Fitting a minibinder to an ArsR-type helix-turn-helix protein

A tryptophan on a short strand is the landmark of this binding site, which also takes in nearby loops and helices rich in polar side chains. It belongs to a bacterial HTH arsR-type domain-containing protein, and the binder facing it is a helical miniprotein of 90 residues. Nothing here has been tested at the bench: the structures and the effects on binding are all computed.

The target sequence: MRLKHFNVSFGEQVFKALGDESRIRILNLLQKNKEMCISDIEQVLDFTQTKTSRHLIYLKNSGLVSFRRVDNWVYYFLRDETADLLNQVFNYLEKDDVLIKDQNTYLVLYSNRELAVNKLHNRKWVAAP

The starting binder: SEEDRRVYRRLLRRVERISRRFRREPSTDEVVLAYGRRFARLFFEFLAYEGEPDDAAFVRENLDSEDFLFIAVDSRYGFYRRLRRLLEEA

The predicted pose of the binder on its target:
């Protein structure tokens, strides 16, 4: 209810968050794939950990994303309060080559079982004995 | 270089050891944050070695941020993968 009544202050935060190409690319992946861990976002977008961290923290503080923990893993997802707005944003961007490529990269890596989410579903993180 | 291989191998073994201990711990927020701090310190050591002062400072400034520490614990998989690649290339 509270966030469905955008005021100018909250609207400013949302639009500032959208004013960055790297954050738009992160938001697109989250909108299309529901949730992702930071390692998979890093791998798909070819971002460093610190670049991904800076933007995810920004998006969380702006009210666009949240996270949940499943065991010792953290998954990021879009908050419901802006879902309709972001759906419209990505409808207008549906033919953008960069965003299309990002999602195709995700789908290829997922299909080839190269993402961390694939390793978690196989019970074991490869690095940990 | 040979120095790079030694550094990456040492960091890799520490990630492996800490990850094994973490899996045996309960999944309370306190434990996750404590291990996030341990992984963040490894990220800092790596970034300092790579000569990335802005990113190293970012990590240092966020060692008390719960949001960052949750991210840091999750990033251990990507960090391990990156260290393995660097070791193979060194």

The binder's fourth helix supplies most of the starting interface, lying against target I38, S53 and that tryptophan, W73. Each step mutates the current lead, the best design so far.

The first step is R76L, in helix 4, and the modelled interface after it is plausibly less stable. The arginine only grazes target N72, yet the leucine variant cannot be placed reliably on the target. So faint a contact does not explain the loss.

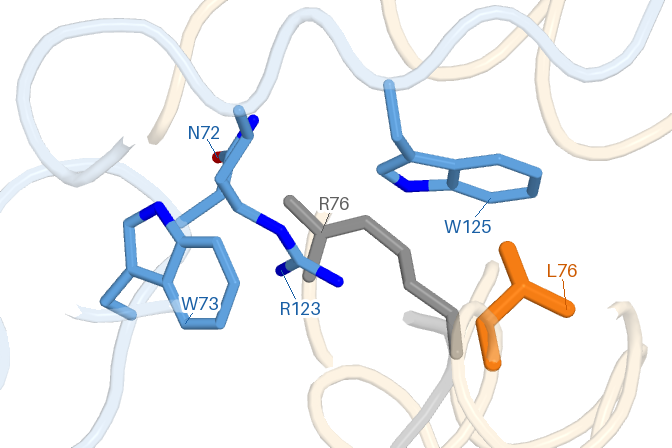
R76L near target N72, W73 and W125, with the old side chain in gray, the new one in orange and target residues in blue. The close-ups each come from a single predicted structure, whose polar contacts are dashed; the text goes by what most predictions agree on, which may be fewer bonds.

Once D74H and S75W are in the sequence, affinity is predicted to be lower. In helix 4, binder D74 hydrogen bonds to the backbone of target I38, touches W73 and uses its own backbone to bond to S39. Binder S75 hydrogen bonds to target E42. The variant has no dependable pose, perhaps because two rings crowd a space that held small polar groups.

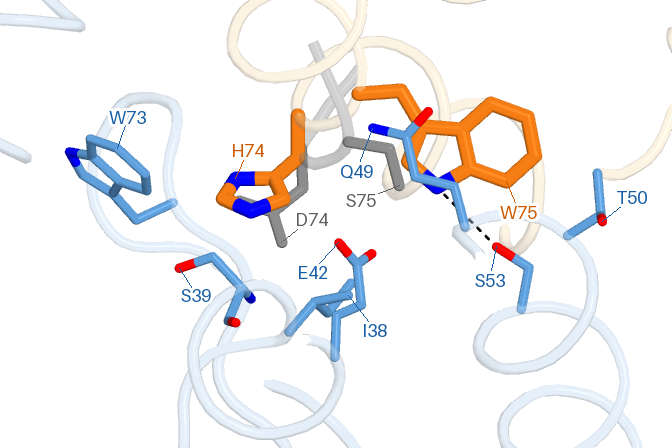
D74H and S75W among target I38, S39, E42, Q49 and W73.

Due to D74I and Y80L, the computed interaction is severely undermined. Isoleucine cannot make the aspartate's side-chain hydrogen bond, and leucine removes the helix 4 ring that rests on target W125. No clear binding geometry emerges, and either mutation could be responsible.

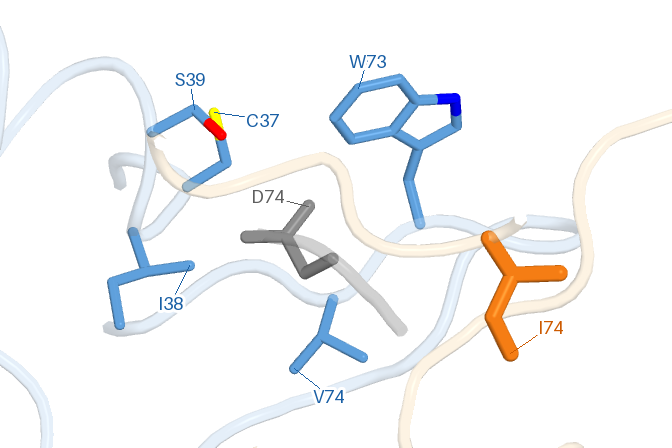
D74I laid onto the earlier design's pose, beside target I38, S39 and W73.

In the D55L and R76Y variant, the predicted hold on the target is far weaker than in the current lead. Binder D55, in helix 3, hydrogen bonds to target T50 and forms a salt bridge with R54. Leucine can do neither, a likely cost, though the pose is uncertain and the tyrosine may contribute.

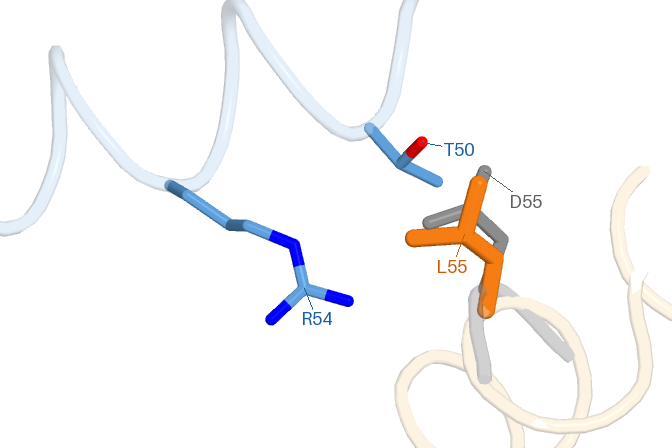
D55L laid onto the earlier design's pose, beside target T50 and R54.

With R76E and Y77R in place, binding is expected to be much weaker. Binder Y77 lies against both target tryptophans, W73 and W125. The pair of mutations removes that ring and reverses the charge next door, and either could explain why the binder finds no settled position.

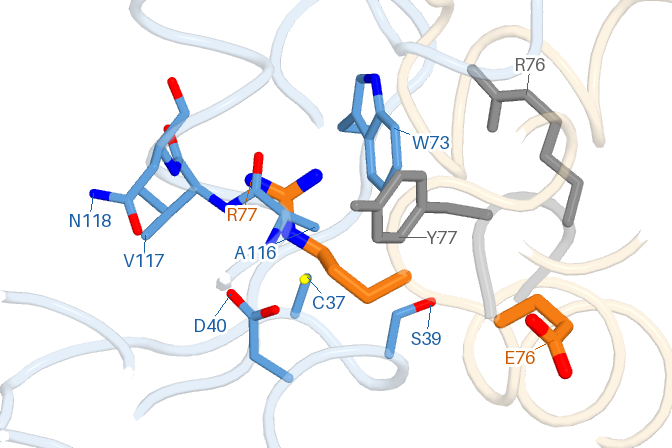
R76E and Y77R laid onto the earlier design's pose, near target C37, D40 and W73.

After V73Y and D74N, the modelled interface is plausibly less stable. Binder V73 has no steady target contact, and tyrosine adds bulk there, while asparagine keeps the shape of D74 without its charge. The placement is too uncertain to say which matters.

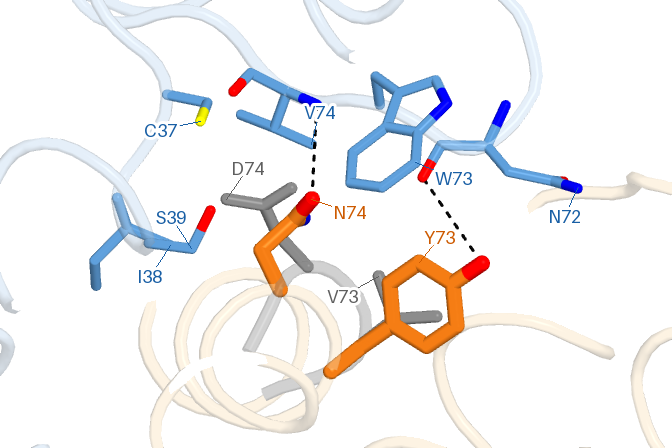
V73Y and D74N beside target I38, N72, W73 and V74.

Once F22L and D74S are introduced, predicted affinity is far lower. Both shorten a contacting side chain: F22 in helix 1 meets target N72, and D74 reaches target I38. No trustworthy structure shows what the replacements do.

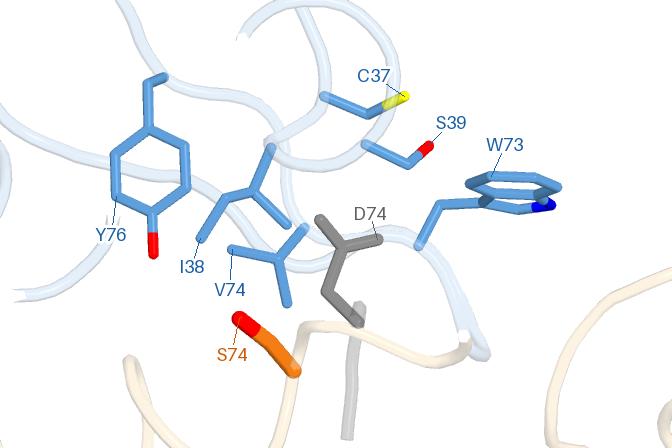
D74S near target I38, S39, W73 and V74.

Due to F22L and F70Y, the predicted interaction is undermined. Binder F70, in helix 4, nestles among target strand residues F67, R69 and V74. An added hydroxyl may be hard to accommodate there, but the pose is unresolved and F22L is also present. The starting design is still the current lead.

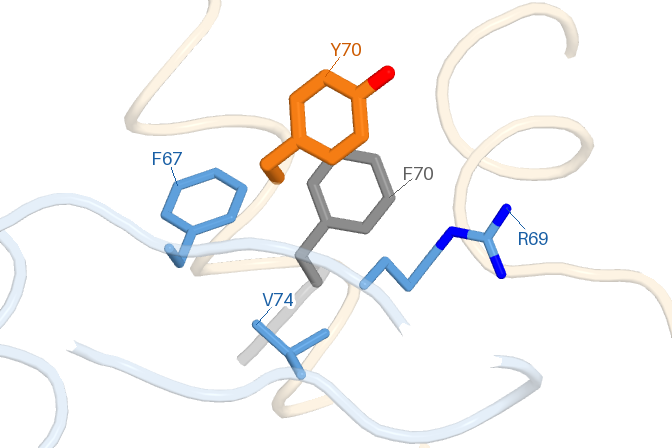
F70Y against target F67, R69 and V74.

In the S27A and D74S variant, the computed hold on the target is stronger, and this becomes the current lead. In the loop after helix 1, A27 keeps the serine's backbone hydrogen bond to target R69 and its contact with D71. Binder S74 gives up the aspartate's hydrogen bonds to target I38 and S39 for one to the backbone of V74, while binder Y77 loses touch with target W125. D74S has now fared very differently with two partners, so context appears to matter.

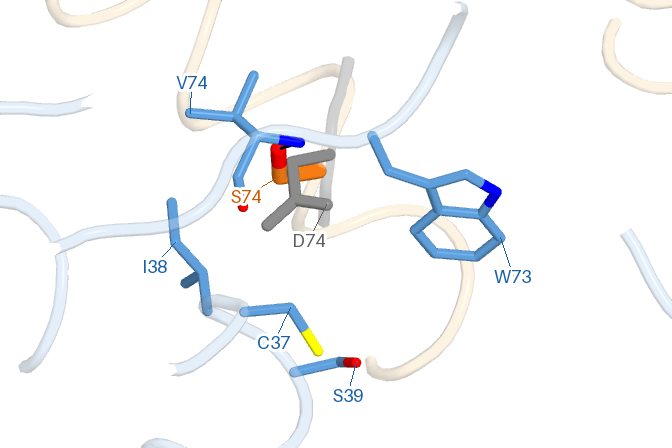
D74S with target C37, I38, S39, W73 and V74.

With F22L in place, predicted binding is stronger than for the current lead, and the mutation is kept. Leucine meets target N72 as phenylalanine did, but its surroundings adjust. Binder V73 reaches target N72, binder D67 reaches target F67, and binder S74 trades target I38 for W73. Binder R76 loses a hydrogen bond to the target N72 backbone. The smaller side chain may let helix 4 settle against the strands.

This design differs from the poor F22L and D74S variant only by S27A. The alanine therefore matters in this background, although its unchanged contacts do not show why.

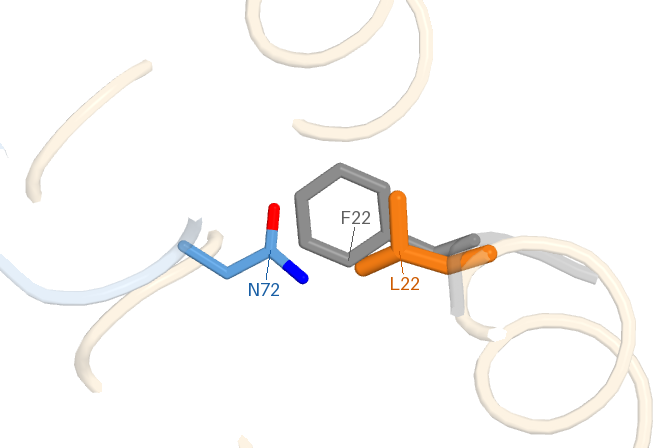
F22L beside target N72.

The modelled interface after R23Y is plausibly about as stable as before. In helix 1, the arginine brushes target V126, whereas the tyrosine leans on target R123. One peripheral contact seems to substitute for another, and the current lead keeps R23.

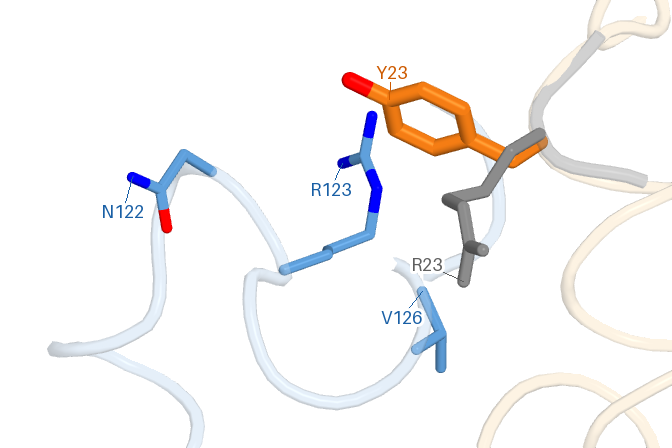
R23Y near target N122, R123 and V126.

Once S19T and D67N are in the sequence, affinity is expected to be lower. In helix 1, T19 loses the serine's contact with target W125. In helix 4, N67 still touches target F67 and gains a hydrogen bond to Y76, but forfeits the salt bridge to K60. A neutral hydrogen bond may be poor compensation for that charge pair, though the two mutations are not separated.

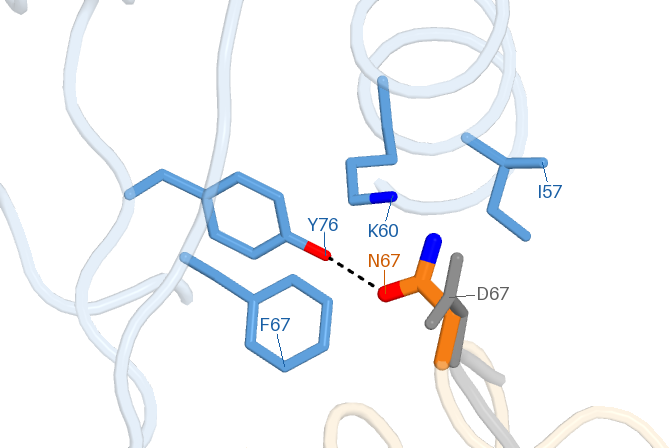
D67N among target I57, K60, F67 and Y76.

Due to E16M and Y80D, the computed interaction is undermined. Position 16 in helix 1 makes no steady contact with either side chain. Binder D80 loses the tyrosine's contact with target W125, and binder S74 parts from target W73. A short, charged side chain is probably a poor replacement for a ring beside tryptophan.

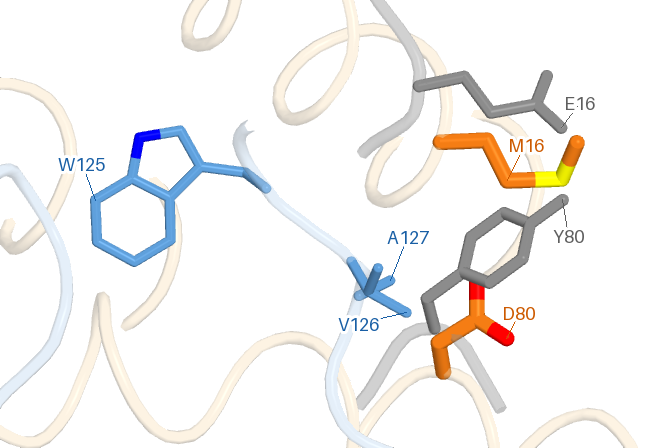
E16M and Y80D with target W125, V126 and A127.

In the F70V variant, the predicted hold on the target is far weaker than in the current lead. Phenylalanine spans target F67 and R69, while valine touches F67 and V74 and misses R69. Binder D67 also loses target F67, and binder S74 loses target W73. This single mutation suggests that the broad ring helps seat a whole stretch of helix 4.

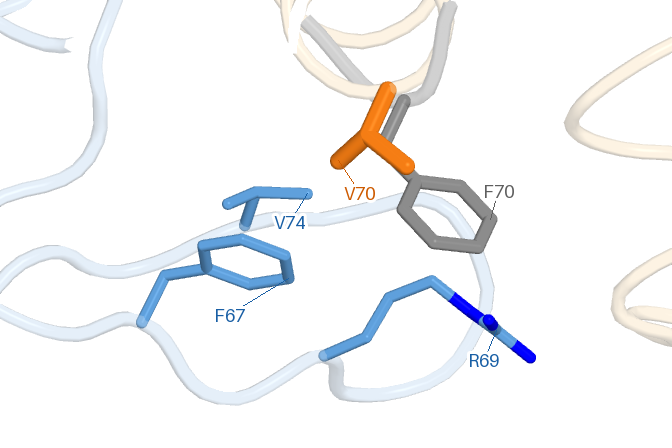
F70V against target F67, R69 and V74.

With A27S and V32Q in place, binding is predicted to be much weaker, and the binder has no well-defined placement. Both positions engage target R69, A27 through its backbone and V32, in helix 2, through close contact. Undoing the useful alanine could hurt, as could swapping a compact nonpolar side chain for a long polar one.

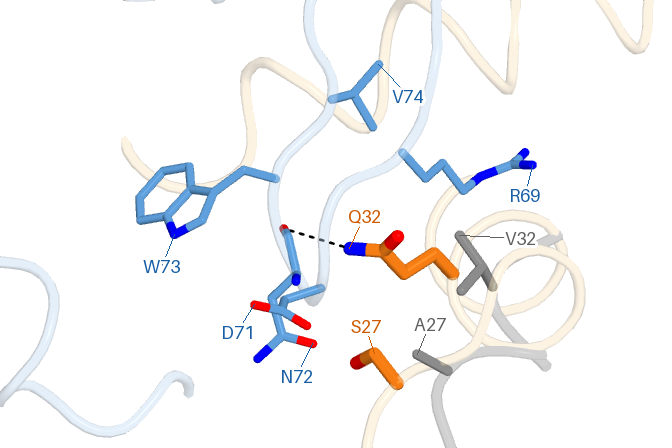
A27S and V32Q near target R69, D71 and N72.

After F43Y and G78N, the modelled interface is plausibly far more stable, and both mutations join the current lead. In helix 2, Y43 touches target Q49 and T50 just as phenylalanine did. In helix 4, G78 by now only skims target E42, whereas N78 lies against S39 and hydrogen bonds to its backbone and to E42. An amide suits this polar patch and offers the more visible explanation, but neither mutation is tried alone.

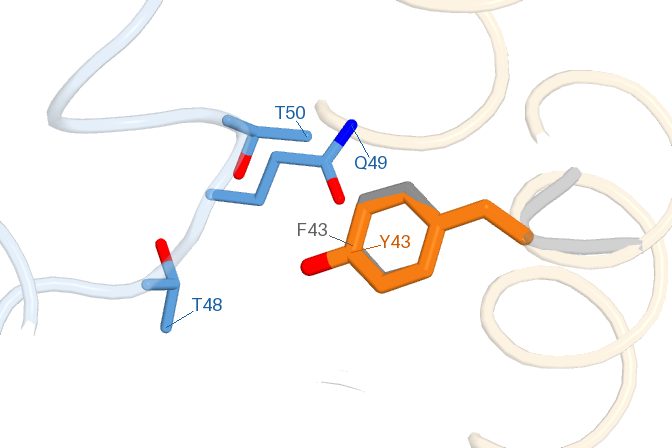
F43Y beside target T48, Q49 and T50.

Once I71Q and S75L are in helix 4, predicted affinity is higher, and both are kept. Binder Q71 retains the isoleucine's contacts with target I38 and S53, gives up I57, and adds hydrogen bonds to S53 and Y76. Binder L75 sacrifices the serine's hydrogen bond to target E42 but fits against I38, S39, E42 and Q49, and binder N78 now presses against target E42 as well. The pair seems to redistribute polarity, supplying hydroxyl groups with a partner at one position and filling space at the other.

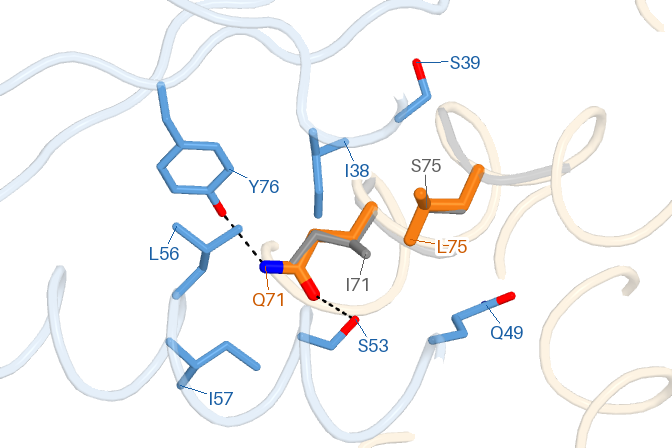
I71Q and S75L among target I38, S39, Q49, S53 and Y76.

This last variant is the best design overall, carrying F22L, S27A, F43Y, I71Q, D74S, S75L and G78N. It is predicted to bind far better than the start, with an interface that is modelled with confidence.

The final binder: SEEDRRVYRRLLRRVERISRRLRREPATDEVVLAYGRRFARLYFEFLAYEGEPDDAAFVRENLDSEDFLFQAVSLRYNFYRRLRRLLEEA

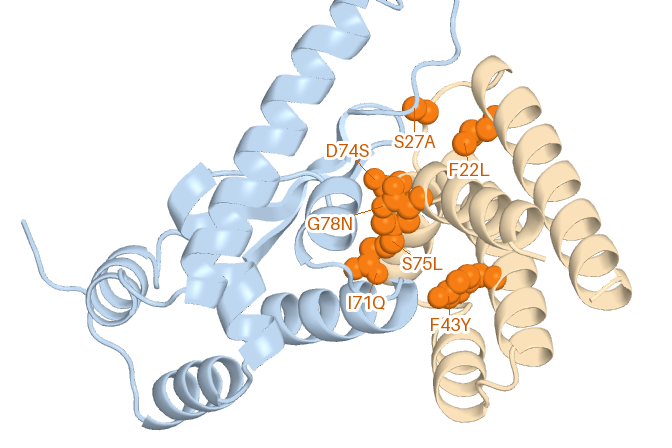
The whole final complex, with the target in pale blue, the binder in pale orange and the side chains that differ from the start as orange spheres.

For this target, the predictions favor a fourth helix that mixes broad nonpolar contacts with well-placed hydrogen bonds. The clearest preference is for the ring of binder F70 over target F67 and R69. Paired mutations support a glutamine at 71 for target S53 and Y76, a small serine at 74 for the target V74 backbone, a leucine at 75 beside target I38, and an asparagine at 78 for target S39 and E42, which arrives together with binder Y43. They also favor keeping aromatics at 77 and 80 by the target's tryptophans, and aspartates at 55 and 67 opposite target R54 and K60. Along target R69 to N72, the preferred binder residues are the modest, nonpolar L22, A27 and V32.

The predictions argue against shrinking F70, putting bulky side chains at binder position 74, placing charges where rings meet the tryptophans, and neutralizing the aspartates that form salt bridges. They also caution against dismissing a mutation after one pairing, since F22L and D74S fare badly together when binder position 27 is serine and well when it is alanine.